Nanobody variants against a bacterial RNA-binding protein

The nanobody covered a β-sheet surface and the adjoining loops of an RNA-binding protein from Pseudomonadota. This surface combined a tryptophan-centred hydrophobic patch, a strand with backbone groups free for hydrogen bonding, and an acidic C-terminal tail. All structures and binding effects described here were computed, and experiments would be needed to confirm them.

Target sequence: MAELWIGNVADDVTDEEIKEFLIRYGFPAFDEIQRVPGAGSRPAVLLTFNNVEPHSLRSLEGRVHNLFWKNRTINVNVVPPREEE

Starting nanobody: EVQLVESGGGLVQPGGSLRLSCAASGFTFSNAGMGWFRQAPGQEREFVALIFRGNTVTDYSDSARGRFTISRDNAKNTVYLQMNSLKPEDTGVYFCAAERLRRGAKVLRFAYWGQGTQVTVSS

Modelled complex:
Amino acid sequence: MAELWIGNVADDVTDEEIKEFLIRYGFPAFDEIQRVPGAGSRPAVLLTFNNVEPHSLRSLEGRVHNLFWKNRTINVNVVPPREEE
Amino acid sequence: EVQLVESGGGLVQPGGSLRLSCAASGFTFSNAGMGWFRQAPGQEREFVALIFRGNTVTDYSDSARGRFTISRDNAKNTVYLQMNSLKPEDTGVYFCAAERLRRGAKVLRFAYWGQGTQVTVSS
Repeated sequence: MAELWIGNVADDVTDEEIKEFLIRYGFPAFDEIQRVPGAGSRPAVLLTFNNVEPHSLRSLEGRVHNLFWKNRTINVNVVPPREEE
Repeated sequence: EVQLVESGGGLVQPGGSLRLSCAASGFTFSNAGMGWFRQAPGQEREFVALIFRGNTVTDYSDSARGRFTISRDNAKNTVYLQMNSLKPEDTGVYFCAAERLRRGAKVLRFAYWGQGTQVTVSS
């Protein structure tokens, strides 16, 4: 499982628009999306990829990090994996 | 059993600095995203900063960006907010918050909250 953070995505950008954008840049389709409330004028999303290793996404991160998309420069980061409990 | 305890608030002059701390217990701190929020009298509580797992995924409100820095020390179960160049508009009660680790939710939710620490910026 892997998680991807995208910062500065406008609230009115749909889940499908985000999915299609990432697929265009070589990402697999995400399985879950969570909107991050309270980020002020820089809304964010957290994406979950169930059958993807975090390393696979790190090679793609650079394609979209700091890219101008939907009138904003977006920030894209692979989230570190959770520690085993 | 989850506890978040803020400290470090106080009275400071405009342009000054404060460092807030939030001691966490009752959950696996290293797996949780943490945030700082604030509330001025008569205002809705507003987002200030968040830090997700590790120190590499951070975000800030427009008012905090460039002046505030969120960080965490997983060995001490503590999250920090370094506040520089403080303005009267920064006055309020600052709350530490922890996300609930919940798959399937449409909105990432901060489910656990501290009692708050008062920050007053006044000449």

Residues are numbered sequentially along each chain, not by an antibody scheme. Initially, the binder's CDR1 loop met the target's tail at Glu83 and Glu85, CDR2 covered target Trp5, Leu46 and Val79, and CDR3 ran alongside target Glu32 to Pro37. Each trial was made from, and compared with, the current lead, meaning the best design so far.

Trial 1. The mutations N31R and R103Q were made in the starting design. Binder Asn31 had rested against target Arg82 and Glu83 and hydrogen-bonded to Glu85 and the Glu83 backbone, while Arg103 had formed a salt bridge with target Glu32 and a hydrogen bond with Asn50. The variant was predicted to bind worse. It could not be placed reliably on the target, so its new contacts were unknown.

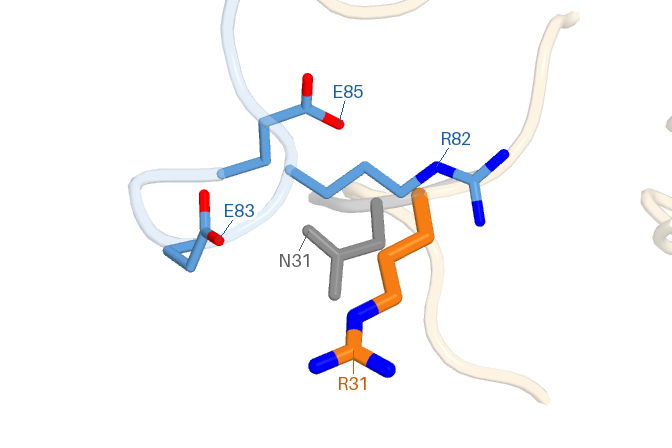
N31R near target Arg82, Glu83 and Glu85, with the old side chain in gray, the new one in orange and target residues in blue. In every panel, a dashed line is a polar contact in that particular model; the discussion ignores those that don't recur across predictions.

Trial 2. N31E changed the same tail-binding asparagine, and D59F replaced an aspartate that had formed a salt bridge with target Arg42. Predicted affinity was lower, and no dependable pose emerged. Adding negative charge beside the acidic tail and removing a charge pair were both plausible costs, but they could not be separated.

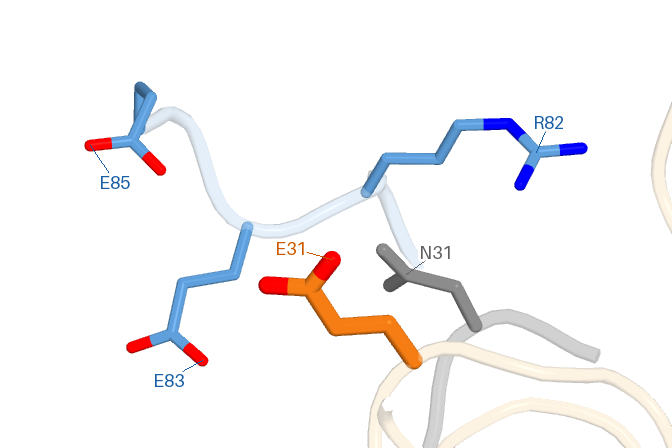
N31E with target Arg82, Glu83 and Glu85.

Trial 3. G104R put a long, charged side chain on a CDR3 glycine whose backbone had hydrogen-bonded to target Glu32. Predicted affinity was essentially unchanged, and the mutation was not kept. Arg104 found no stable partner. Binder Lys106 gained a salt bridge with target Asp15, perhaps offsetting lost contacts, which included those of binder Thr28 with target Glu85 and binder Arg103 with target Asn50.

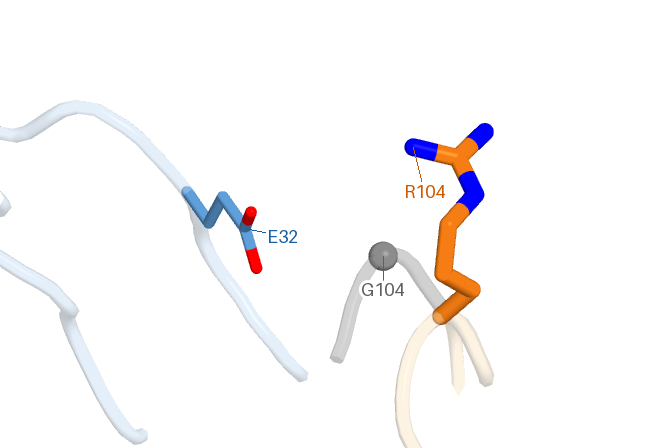
G104R beside target Glu32.

Trial 4. F52L and R53W altered neighbouring CDR2 residues. Phe52 had covered target Trp5, Leu46 and Val79. Arg53 had formed a salt bridge with target Glu3, hydrogen-bonded to the Pro80 backbone, and lain against Val79 and the like-charged Arg82. This pair was predicted to bind worse. Leu52 no longer reached Leu46, and Trp53 kept the arginine's packing and hydrogen bond but not its salt bridge. Binder Arg103 also lost its bridge to target Glu32, so several losses may have contributed.

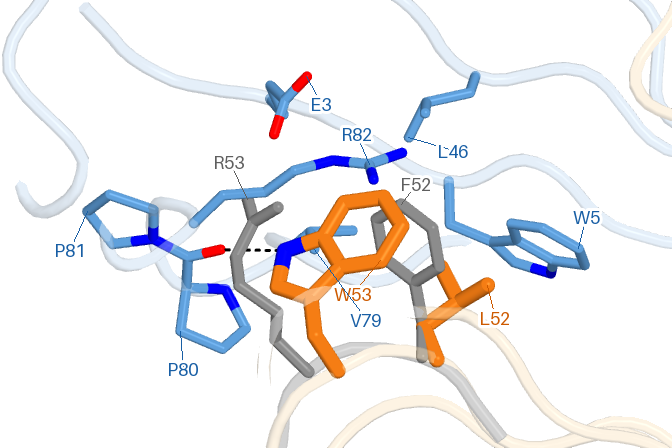
R53W and F52L with target Glu3, Trp5, Leu46 and Val79 to Arg82.

Trial 5. N31D replaced the asparagine bonded to the target's tail, and R53K replaced the arginine paired with target Glu3. The result was a lower predicted affinity. In a shifted pose, Asp31 sat near target Glu84, while Lys53 paired with target Glu83 and hydrogen-bonded to the Pro81 backbone. Repulsion from the tail and loss of the Glu3 pairing were likely penalties, although both substitutions looked conservative.

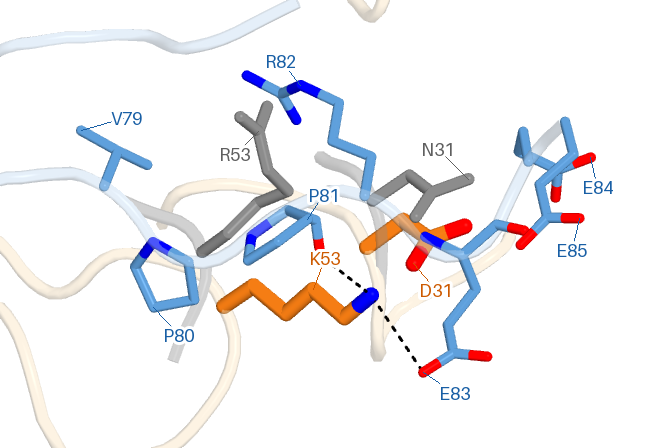
R53K and N31D along target Val79 to Glu85.

Trial 6. R53Y alone exchanged the arginine that had contacted target Glu3, Val79, Pro80 and Arg82 for a neutral aromatic residue. The variant was predicted to bind worse. Its placement was too uncertain to assign contacts, but tyrosine could not have supplied the salt bridge to Glu3, which may explain the result.

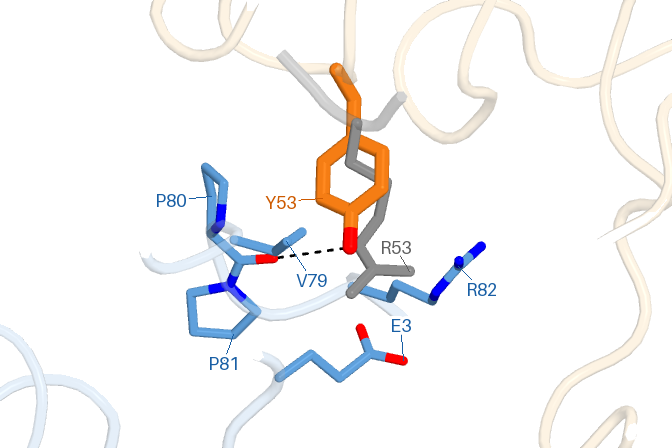
R53Y with target Glu3 and Val79 to Arg82.

Trial 7. T58L and R102S changed two lightly engaged residues: Thr58 had no lasting contact, and Arg102 only grazed target Gln34. Predicted affinity stayed about the same, leaving the starting design as the current lead. Leu58 settled against target Trp5 and Asn77 and bonded through its backbone to Asn75, while Ser102 still grazed Gln34. The gains may have been cancelled as binder Val57, Phe52 and Asp62 lost contact with target Trp5, Leu46 and Ser41, respectively.

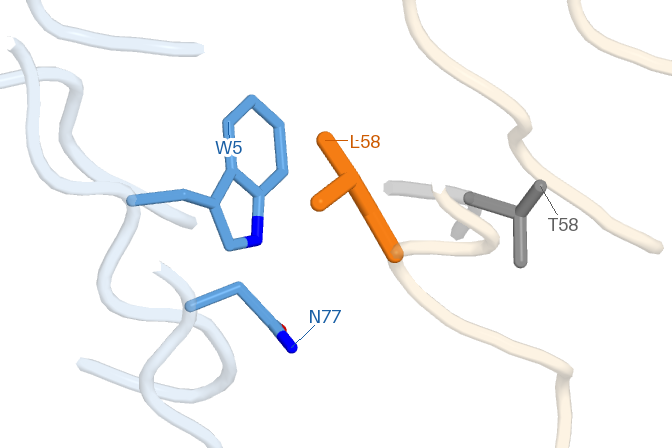
T58L with target Trp5 and Asn77.

Trial 8. G33I added a branched side chain at a CDR1 position with no persistent contact, and R53W replaced the partner of target Glu3. The variant was predicted to bind better, and both mutations were carried forward. Binder Ile33 packed against target Trp5. Trp53 lay on target Val79, Pro80 and Arg82 and hydrogen-bonded to the Pro80 and Pro81 backbones. Fuller burial of Trp5 was a plausible reason, though neither mutation was tested alone.

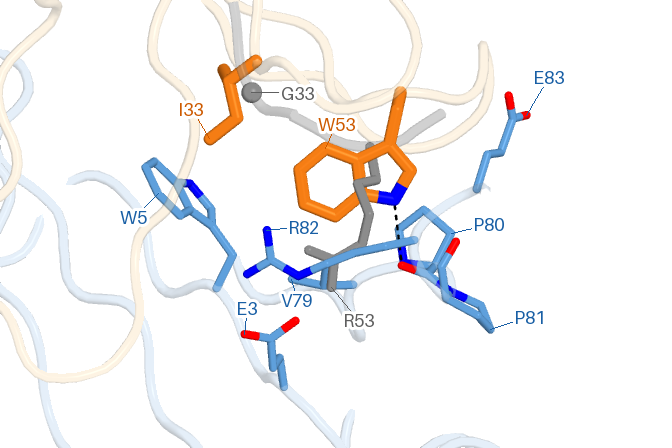
R53W and G33I with target Glu3, Trp5 and Val79 to Glu83.

Trial 9. K106W and V107Y introduced aromatic residues into CDR3, where Lys106 had shared a backbone hydrogen bond with target Arg35 and Val107 had leaned on target Pro37. Predicted affinity was lower than for the current lead. Trp106 only brushed target Gln34 and Arg35, and Tyr107 scarcely reached Arg35. The bulky rings probably kept the loop from lying closely along the target strand.

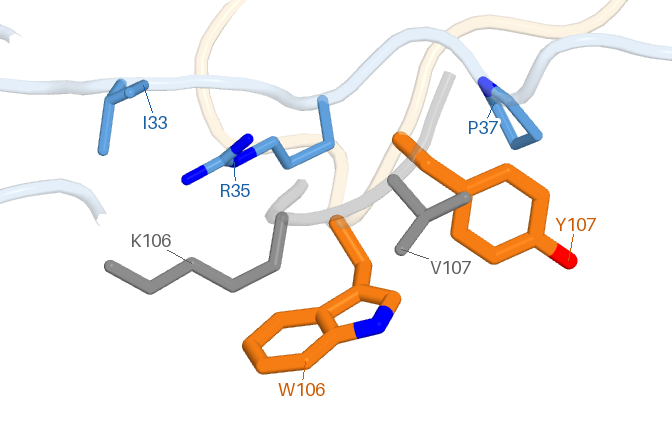
K106W and V107Y with target Ile33, Arg35 and Pro37.

Trial 10. R103T removed the arginine bonded to target Glu32 and Asn50. L108Q replaced a leucine that had touched target Gln34, Val36 and Leu46 and paired with the Arg35 backbone. This design was predicted to bind worse. Thr103 made only glancing contacts with target Met1, Glu3 and Arg82, and Gln108 held none. Binder Arg102 and Lys106 also lost backbone hydrogen bonds to the target strand, suggesting that CDR3 had loosened as a whole.

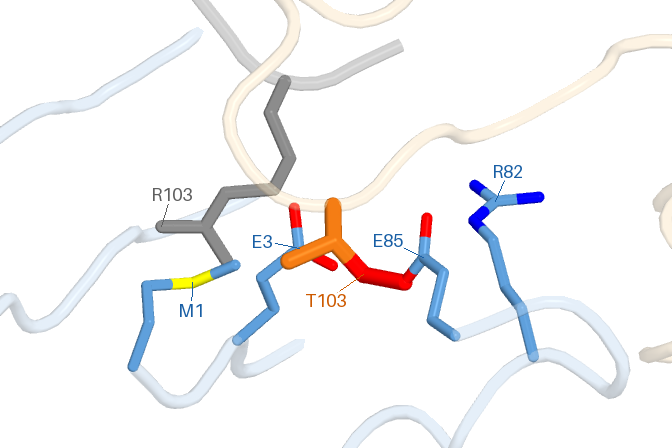
R103T with target Met1, Glu3, Arg82 and Glu85, the old binder superimposed on the new pose.

Trial 11. A105Y enlarged a CDR3 alanine whose backbone had hydrogen-bonded to target Gln34. Predicted affinity was higher, and this variant became the current lead. Tyr105 kept the same bond, and the backbone of binder Arg100 gained one to target Arg82. The ring itself had no clear partner, so the contacts did not fully explain the improvement.

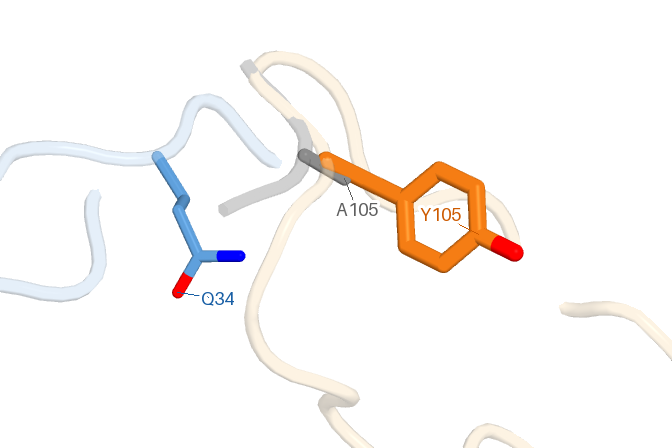
A105Y beside target Gln34.

Trial 12. F29I changed a CDR1 residue without a stable target contact. W53R restored arginine where tryptophan had lain along target Val79 to Arg82. The combination was predicted to bind better and was adopted. Ile29 likewise had no partner, whereas Arg53 regained the salt bridge with target Glu3, and binder Phe52 and Val57 gained packing against target Leu46 and Trp5, respectively. The restored charge pair was a likely contributor, but an indirect effect of Ile29 could not be excluded.

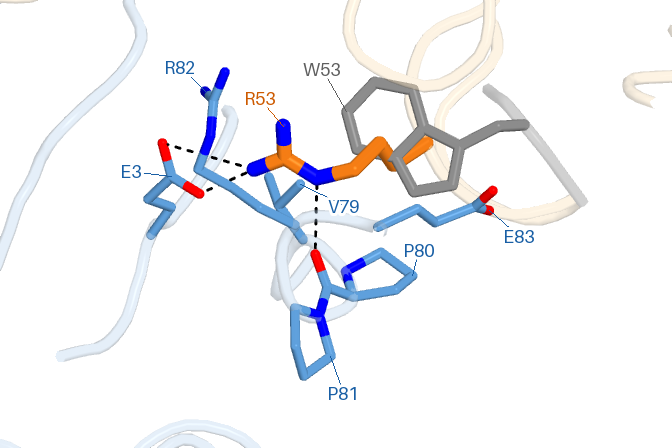
W53R with target Glu3 and Val79 to Glu83.

Trial 13. D59N neutralized the aspartate that had packed against target Arg42 and formed a salt bridge with it. The mutant was predicted to bind worse. Asn59 touched target Trp5 instead, while binder Ile33 lost its own contact with that ring. Because asparagine is nearly the same size as aspartate, the missing charge was the likely cause.

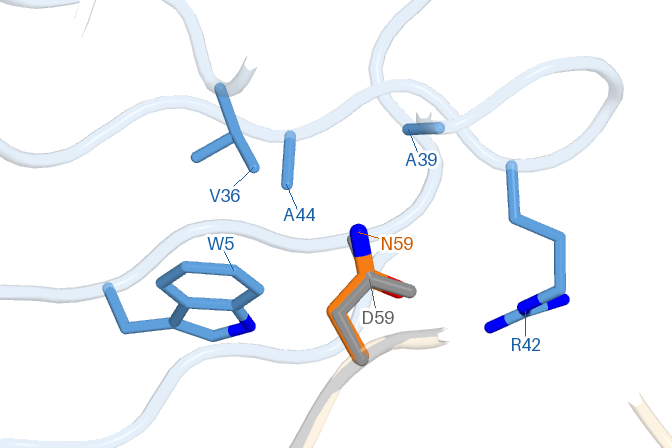
D59N with target Trp5, Val36, Ala39, Arg42 and Ala44, the old binder superimposed on the new pose.

Trial 14. L108Q was made alone, at a leucine that in the current lead rested on target Gln34 and paired with the Arg35 backbone. Predicted affinity was much lower. Gln108 kept no lasting contact and the pose shifted, with binder Ile33 moving from target Trp5 to Val79 and CDR1 losing contacts with the tail. Leucine thus appeared to help hold CDR3 against the strand in a way that polar glutamine could not.

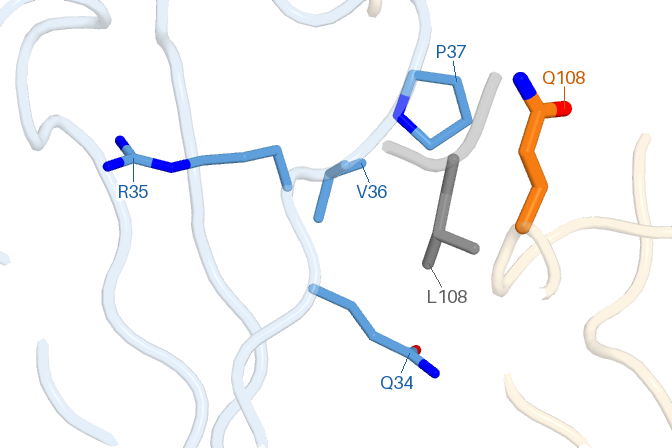
L108Q with target Gln34 to Pro37.

Trial 15. R53W again replaced the partner of target Glu3, this time with L108I at the leucine touching target Gln34 and Arg35. The variant was predicted to bind far worse. Ile108 nevertheless kept the backbone bond and contacted target Gln34, Val36 and Leu46. Trp53 packed against target Val79, Pro80 and Arg82 without a salt bridge, and binder Ser30 and Asn31 lost tail contacts. These losses may have mattered, but they did not clearly account for so large a drop, and either mutation could have contributed.

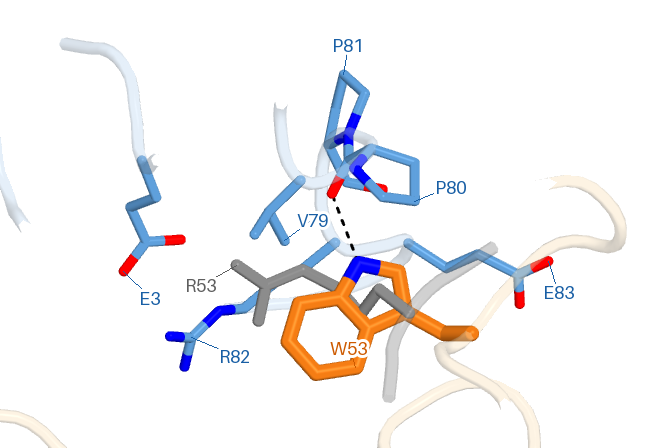
R53W with target Glu3 and Val79 to Glu83.

Trial 16. R103T and L108E changed two CDR3 residues: Arg103 had engaged target Glu32, Thr48 and Asn50, and Leu108 had engaged target Gln34 and Arg35. A much lower predicted affinity followed. Neither new residue held a contact, the pose moved, and binder Ile33 left target Trp5. Losing a salt bridge while putting a charge at a packing position probably released the loop from the strand.

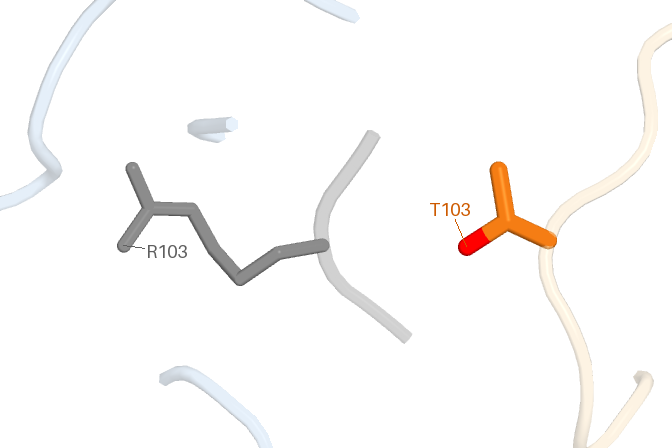
R103T, with the old binder superimposed on the new pose and no target residue near enough to be drawn.

Trial 17. I33F substituted an aromatic ring for the binder isoleucine resting on target Trp5. The variant was predicted to bind worse and was not kept. Phe33 reached both Trp5 and Leu46 of the target, but binder Phe52 lost its contact with Trp5. The larger side chain seemed to compete with Phe52 for the same patch.

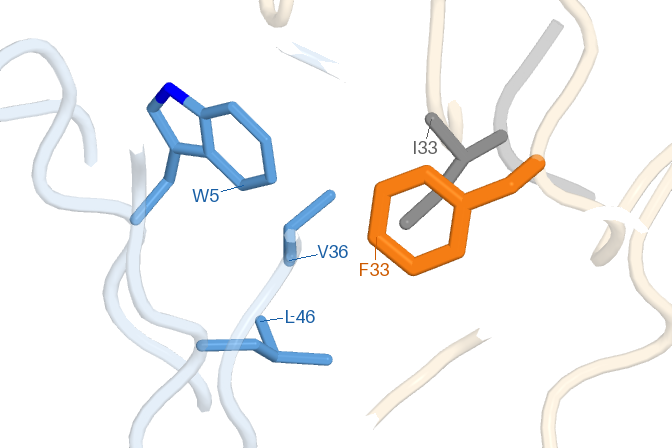
I33F with target Trp5, Val36 and Leu46.

The best design overall came from trial 12. It differed from the start by F29I, G33I and A105Y, position 53 having returned to arginine. It was predicted to bind far better than the starting nanobody, and its interface was modelled with confidence.

Final nanobody: EVQLVESGGGLVQPGGSLRLSCAASGFTISNAIMGWFRQAPGQEREFVALIFRGNTVTDYSDSARGRFTISRDNAKNTVYLQMNSLKPEDTGVYFCAAERLRRGYKVLRFAYWGQGTQVTVSS

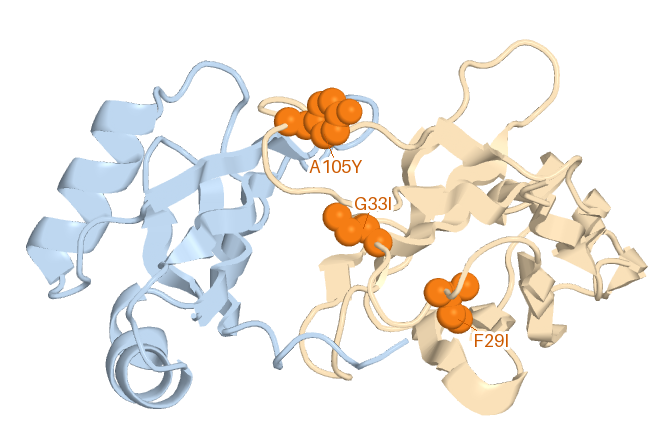
The whole final complex, with the target in pale blue, the binder in pale orange and the side chains that differ from the start as orange spheres.

The predictions favored a closely fitted hydrophobic cluster around target Trp5, formed by binder Ile33, Leu50, Phe52 and Val57, with Phe52 also reaching target Leu46 and Val79. Around it they favored complementary charges: binder Arg53 for target Glu3, Asp59 for target Arg42 and Arg103 for target Glu32. Neutral Asn31 supplied hydrogen bonds to the acidic tail. The evidence at binder positions 31, 52 and 103 came only from paired mutations and was therefore less direct.

Along the target strand, the predictions favored a CDR3 that kept its backbone hydrogen bonds to Glu32, Gln34 and Arg35, with leucine at binder position 108 and tyrosine rather than alanine at 105. As single changes, they disfavored phenylalanine at 33, tyrosine at 53, asparagine at 59 and especially glutamine at 108. In combinations, they also disfavored charged residues at 31, glutamate at 108, aromatic residues at both 106 and 107, and tryptophan at 53 with isoleucine at 108. Added packing generally did not raise predicted affinity when it came at the expense of these existing contacts, the pairing of G33I with R53W being the exception.